# Shaping a minibinder for cobyric acid synthase

A tyrosine on one of the target's strands lies where two binder helices come together, offering its ring to one and its backbone to the other. The target is the cobBQ-type GATase domain of cobyric acid synthase from Clostridium kluyveri, and the binder is an 86-residue helical miniprotein.

Target: PIDIAIIKLPHISNFTDMDPLKIEEDVSLRYVTSADDFGNPDLLIIPGSKNTIEDLLYIRKVGIEDKIKKYSSRDGFIFGICGGYQMLGTYIEDPLGVETKVKAVEGMNILDVSTVFAKEKITTRVKGKVCGLTENIDIYGYEIHMGSCNYGKKAKPLVEITDKNGCSCNFKEGAINPGRNVMGTYIHGIFDGAEL

Starting binder: GKKTKKEKRKEIIRQLMAALLVFPASMALIEALAKGGDKSDYDEFLDAFKDFLKALRKGNDKKDLETAIKKIAKVAAKAEKRLEKQ

In silico complex, binder last:
Amino acid sequence: PIDIAIIKLPHISNFTDMDPLKIEEDVSLRYVTSADDFGNPDLLIIPGSKNTIEDLLYIRKVGIEDKIKKYSSRDGFIFGICGGYQMLGTYIEDPLGVETKVKAVEGMNILDVSTVFAKEKITTRVKGKVCGLTENIDIYGYEIHMGSCNYGKKAKPLVEITDKNGCSCNFKEGAINPGRNVMGTYIHGIFDGAEL
Amino acid sequence: GKKTKKEKRKEIIRQLMAALLVFPASMALIEALAKGGDKSDYDEFLDAFKDFLKALRKGNDKKDLETAIKKIAKVAAKAEKRLEKQ
């Protein structure tokens, strides 16, 4: 069986992309609630958060971040989603105070990207191709755009978006590291209730 | 050997990550289509994802897993085209 661990963030989103995994018995799905519960998973998921900066500071304080960094140094597999993706980066800026009064914080520095929060959530219908992870695979869905992302030298796009709302384009989304074991994205397929 | 098994397991996890990306990215589109009255695309999408998980459990052959992921994407493409036509 494949052991999948999800970091239990204090402000974890109600509509996480984890629910489909519960339908198979060959996949063990568990939450990590403390540094002691971390274990040695095959895949670590850092989910979305309603308050990304505060939750990052929490996992830093309670020792979970140290476990994540050690797991990453052993070529562990990590998938960060929305806020979880932002936590993996080098730096998170919230200049407009969208989530908190803290203007900026260092990320975990596991992916060579940085993010800047924006005031608006922008949801667009997208078509694109998954790249950098496996063979090119078409993807269709919705992108929730919550700011901008700056790629460092060691990060590559996870998805190349070729169509937004029926209009041709060439945008890059998400990131993956050179080892192809750490990735993150803003794309998820579940509308959050009140915000969509 | 062990190197081969370890590398096979890593690729299986990468395929799982690809499936986790493709499936959630498509759910909002298919939910919107289901509200429009064609629940069959939603059901077909879920069946494709279950087929992927079954392939992961049984054989974990890289080609079989990639085929299953492409099936997931193909169902989403079909649903998207239906949505464009209304």
């Amino acid at each position: 069986p494949i052991d999948i661990a999800i970091i239990k963030l204090p402000h974890i989103s109600n509509f996480t992309d984890m629910d489909p995994l519960k339908i198979e018995e060959d996949v063990s799905l568990r939450y990590v609630t403390s540094a002691d519960d971390f274990g040695n998973p095959d895949l670590l998921i850092i989910p979305g958060s309603k308050n990304t900066i505060e939750d990052l500071l929490y996992i830093r304080k309670v020792g979970i971040e140290d476990k994540i960094k050690k797991y990453s140094s052993r070529d562990g597999f990590i998938f960060g989603i929305c806020g979880g993706y932002q936590m993996l980066g080098t730096y998170i800026e919230d200049p407009l105070g969208v989530e908190t009064k803290v203007k900026a914080v260092e990320g975990m520095n596991i992916l060579d990207v940085s993010t800047v929060f924006a005031k608006e959530k922008i949801t667009t219908r997208v078509k694109g191709k998954v790249c950098g992870l496996t063979e090119n695979i078409d993807i269709y869905g919705y992108e929730i755009h919550m700011g901008s992302c700056n790629y460092g030298k060691k990060a590559k796009p996870l998805v190349e978006i070729t169509d937004k709302n029926g209009c041709s384009c060439n945008f890059k989304e998400g990131a993956i590291n050179p080892g192809r074991n750490v990735m993150g994205t803003y794309i998820h397929g579940i509308f959050d209730g009140a915000e969509l | 050997g062990k190197k081969t098994k370890k590398e096979k397991r890593k690729e299986i996890i990468r395929q799982l990550m690809a499936a986790l990306l493709v499936f959630p990215a498509s759910m909002a589109l298919i939910e919107a289509l289901a509200k429009g009255g064609d629940k069959s695309d939603y059901d077909e999408f879920l069946d494709a994802f279950k087929d992927f998980l079954k392939a992961l459990r049984k054989g974990n052959d890289k080609k079989d897993l990639e085929t299953a992921i492409k099936k997931i994407a193909k169902v989403a493409a079909k649903a998207e085209k239906r949505l464009e036509k209304q």

All structures and binding outcomes here are computer predictions, not measurements. Each step changes the binder and compares it with the reference, the best design so far.

## Leucine in place of Glu66

Given leucine in place of Glu66, the variant is expected to bind far more weakly than the reference. This helix 3 glutamate only grazes the target's loop residues Thr134 and Glu135, yet the variant has no reliable pose. Such slight contact does not explain the loss.

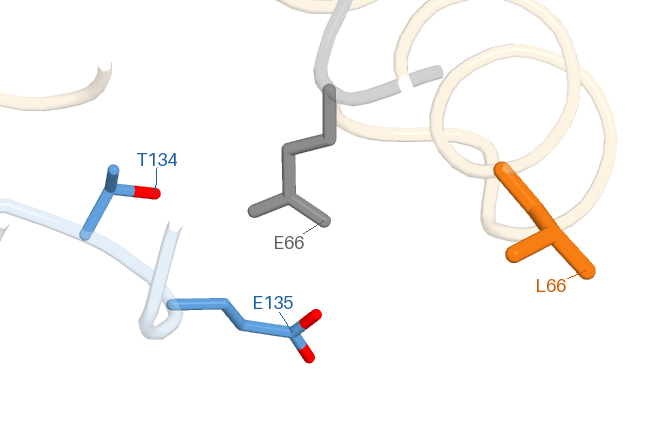
Leucine in place of Glu66, overlaid on the earlier pose near Thr134 and Glu135, with the old side chain gray, the new orange and target residues blue. Throughout, dashed lines are the polar contacts of just the one model drawn; the description keeps to bonds found in a majority of the models.

## Methionine in place of Lys10

Once methionine replaces Lys10, the predicted interaction is severely undermined. The helix 1 lysine rests against the target's Phe77, and the variant cannot be placed with confidence. Methionine could also cover a ring, so the missing charge may matter.

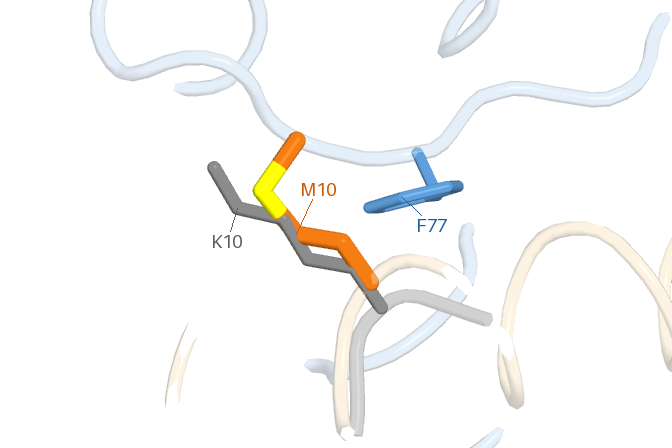
Methionine in place of Lys10, beside target Phe77.

## Alanine in place of Leu20, arginine in place of Ala25

In terms of predicted binding, this pair is a large setback. In helix 1, Leu20 meets the target's Phe79 and Ala25 its Ile139; the variant has no dependable pose. Lost hydrophobic bulk or a crowded arginine could each be responsible.

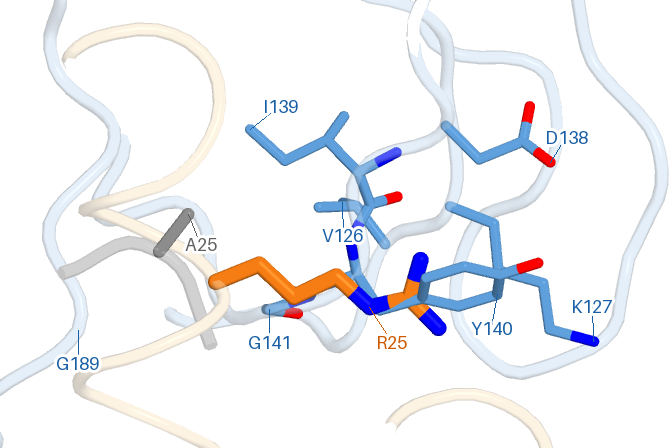
Arginine in place of Ala25, overlaid on the earlier pose near target Asp138, Ile139 and Tyr140.

## Arginine in place of Lys54 and Thr67

All told, the double arginine variant is predicted to bind more strongly, and it becomes the reference. Neither position, in helices 2 and 3 respectively, touches the target steadily before or after. Contacts leave the gain unexplained, and neither change can be credited alone.

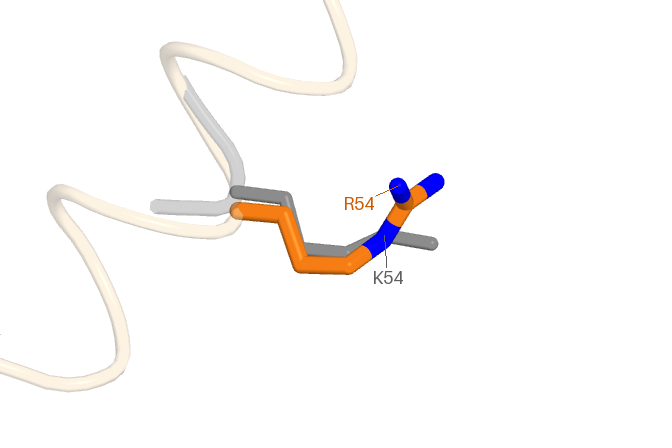
Arginine in place of Lys54, with no target residue near enough to draw.

## Alanine in place of Lys70

With alanine in place of Lys70, the complex is expected to form less readily. The helix 3 lysine lies along the target's Asn136 and Ile137, whereas alanine holds no steady contact. Binder Ala25 and Leu29 also lose packing, suggesting that the long side chain helps seat the binder.

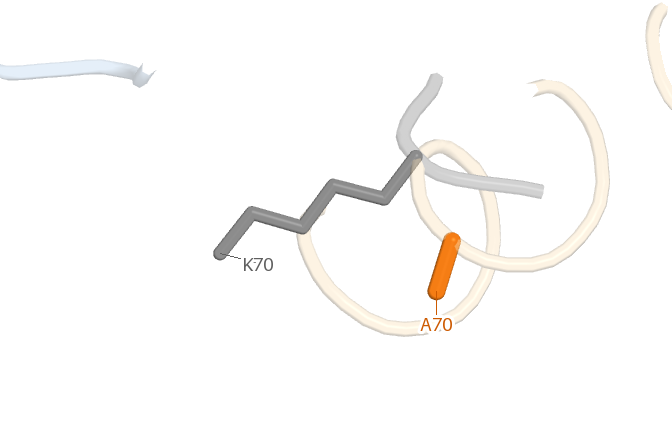
Alanine in place of Lys70, with the old binder overlaid on the new pose and no target residue within drawing range.

## Alanine in place of Leu21

For alanine in place of Leu21, the prediction is much weaker binding. This helix 1 leucine nestles among the target's Val130, Ile139, Leu158 and Thr185. No convincing pose survives, probably because a methyl group leaves that largely hydrophobic pocket unfilled.

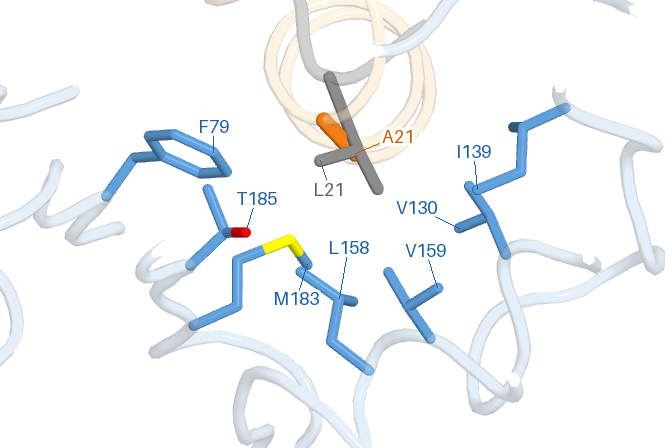
Alanine in place of Leu21, facing target Val130, Ile139, Leu158 and Thr185.

## Methionine in place of Ser26

Given methionine in place of Ser26, the variant is expected to fall far short of the reference. The helix 1 serine only brushes the target's Tyr140 in the reference, and the variant's placement is uncertain. Space may be tight, though the contacts do not establish this.

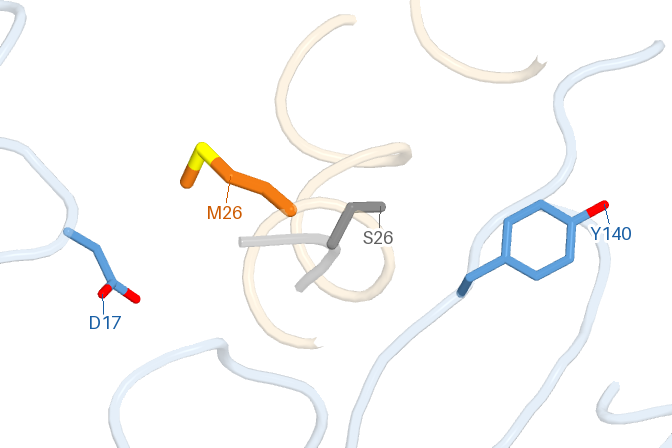
Methionine in place of Ser26, overlaid on the earlier pose near target Asp17 and Tyr140.

## Methionine in place of Pro24

Once methionine replaces Pro24, the modelled interaction is strengthened, and the change is kept. In helix 1, proline leans on the target's Asp17. Methionine reaches the target's Met18, Ile81 and Ile190 and makes a backbone hydrogen bond with Gly189. Its flexible nonpolar chain and the backbone NH that proline lacks may both help, despite a lost salt bridge between binder Arg57 and target Glu24.

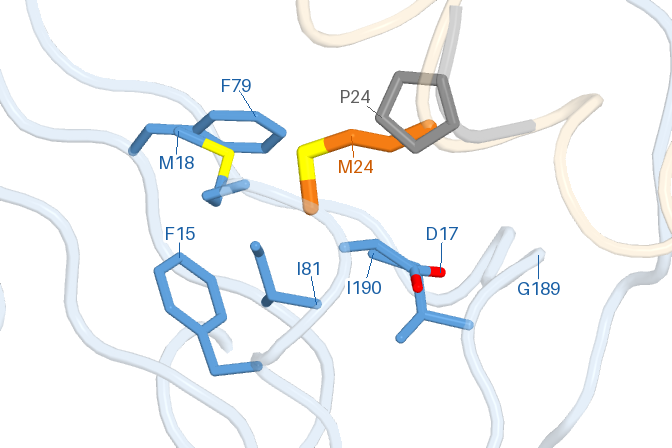
Methionine in place of Pro24, near target Asp17, Met18, Ile81, Gly189 and Ile190.

## Tyrosine in place of Ala18

In terms of predicted binding, tyrosine in place of Ala18 is an improvement, and it joins the reference. The helix 1 alanine touches the target's Leu133 and Thr134. Tyrosine covers Val130, Leu133 and Met183 and hydrogen-bonds to Arg180, so a ring with a polar tip seems to suit this patch. Binder Glu66 also gains a hydrogen bond to the target's Thr134 backbone.

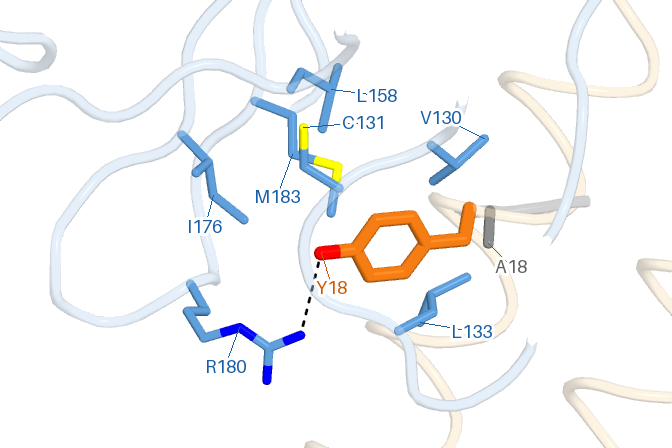
Tyrosine in place of Ala18, among target Val130, Leu133, Arg180 and Met183.

## Tyrosine in place of Leu16, phenylalanine in place of Leu56

All told, this variant is predicted to bind more weakly. Both rings, on helices 1 and 2, press on the target's Ile2, as the leucines do more or less, and the tyrosine also reaches Ile4. However, binder Ile13 loses Ile2, and binder Lys70 loses its hydrogen bond to the target's Asn136. Either ring may disturb the fit.

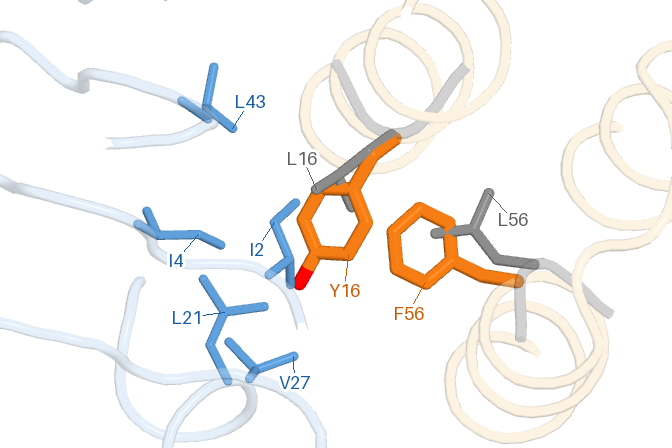
Tyrosine in place of Leu16 and phenylalanine in place of Leu56, near target Ile2 and Ile4.

## Valine in place of Leu56

With valine in place of Leu56, the complex is expected to form about as readily, so the reference stands. Both side chains merely skim the target's Ile2, which probably leaves little to lose by shortening.

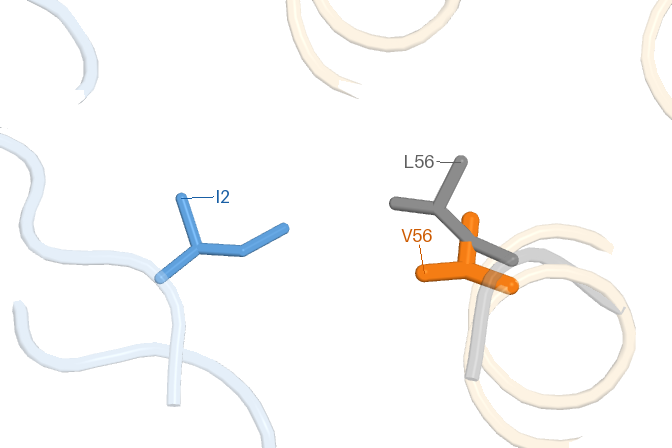
Valine in place of Leu56, beside target Ile2.

## Valine in place of Ala73

For valine in place of Ala73, the prediction is essentially unchanged binding, and alanine stays. This helix 3 position goes from light contact to packing against the target's Asp138 and Tyr140. Losses elsewhere, including binder Lys70's hydrogen bond, may offset that.

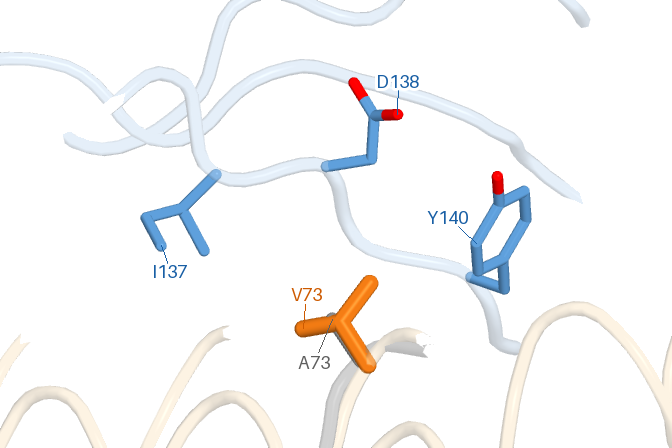
Valine in place of Ala73, near target Ile137, Asp138 and Tyr140.

## Isoleucine in place of Leu46, lysine in place of Ala77

Given these changes, the variant is expected to roughly equal the reference, and neither is kept. Helix 2's position 46 still meets the target's Pro20, and helix 3's position 77 still meets its Tyr140. The new side chains apparently do the same jobs.

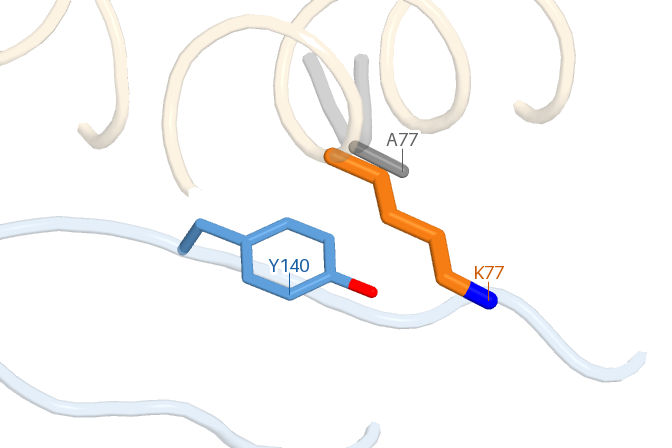
Lysine in place of Ala77, beside target Tyr140.

## Glycine in place of Ala28

Once glycine replaces Ala28, the predicted interaction is roughly preserved, and the reference stays. The helix 1 alanine sits against the target's Tyr142, Gly189 and Phe191, while glycine only grazes the first two. The methyl group seems to contribute little.

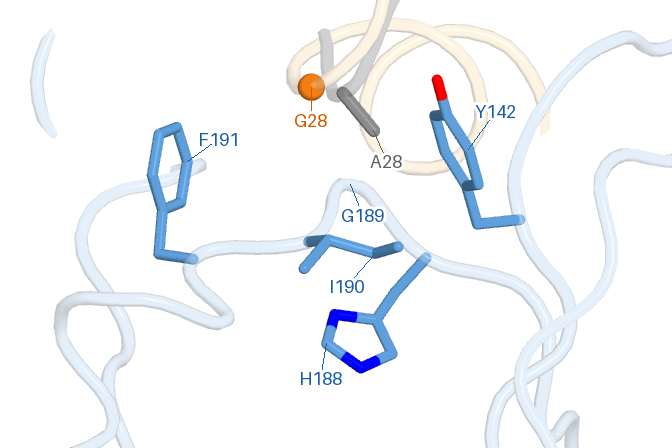
Glycine in place of Ala28, near target Tyr142, Gly189 and Phe191.

## Valine in place of Tyr18, glutamate in place of Met24

In terms of predicted binding, this pair is a step backward. Valine retains the target's Leu133 but gives up Val130, Met183 and the Arg180 hydrogen bond. Glutamate keeps the backbone bond to the target's Gly189 and adds a hydrogen bond to His188, but loses Phe15 and Phe79. Reduced hydrophobic coverage at either position could be the cause.

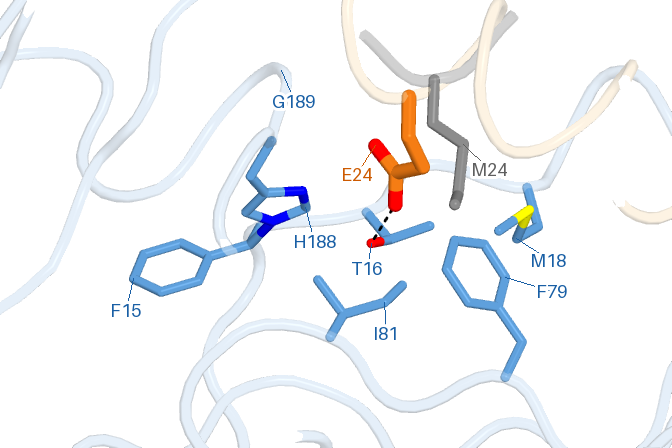
Glutamate in place of Met24, near target Phe15, Phe79, Ile81, His188 and Gly189.

## The resulting design

The best design carries Tyr18, Met24, Arg54 and Arg67. Its modelled interface is confident, and it is predicted to bind far better than the starting binder.

Final binder: GKKTKKEKRKEIIRQLMYALLVFMASMALIEALAKGGDKSDYDEFLDAFKDFLRALRKGNDKKDLERAIKKIAKVAAKAEKRLEKQ

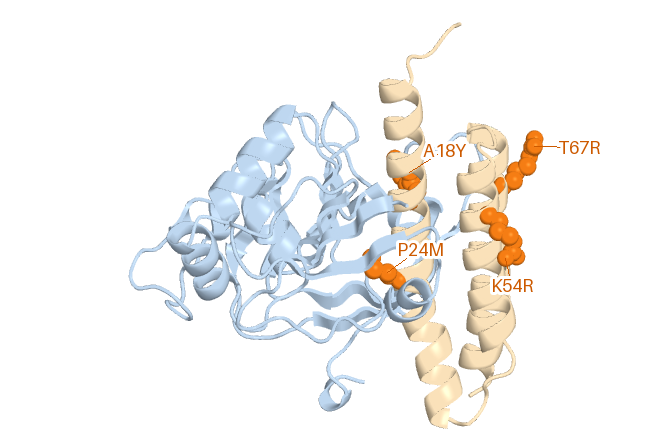
The whole final complex, with the target pale blue, the binder pale orange and the changed side chains as orange spheres.

## What this target wants

The predictions favor a hydrophobic face on helix 1. Binder Leu21 fills the pocket by target Ile139 and Leu158, Tyr18 spans from Leu133 to Arg180, and Met24 reaches Phe79 and Ile81 while its backbone bonds to Gly189.

Around this core they favor long, charged side chains: binder Lys10 against target Phe77, and Glu66, Arg67 and Lys70 along the target loop from Leu133 to Ile137. In the final model, the last two form salt bridges with its Glu135.

They disfavor alanine at binder positions 21 or 70, methionine at 10 or 26, and leucine at 66. Alanine at 20 with arginine at 25 also fares poorly, as do rings at both 16 and 56. Modest changes at 28, 56 and 73 appear tolerated, without predicted gain.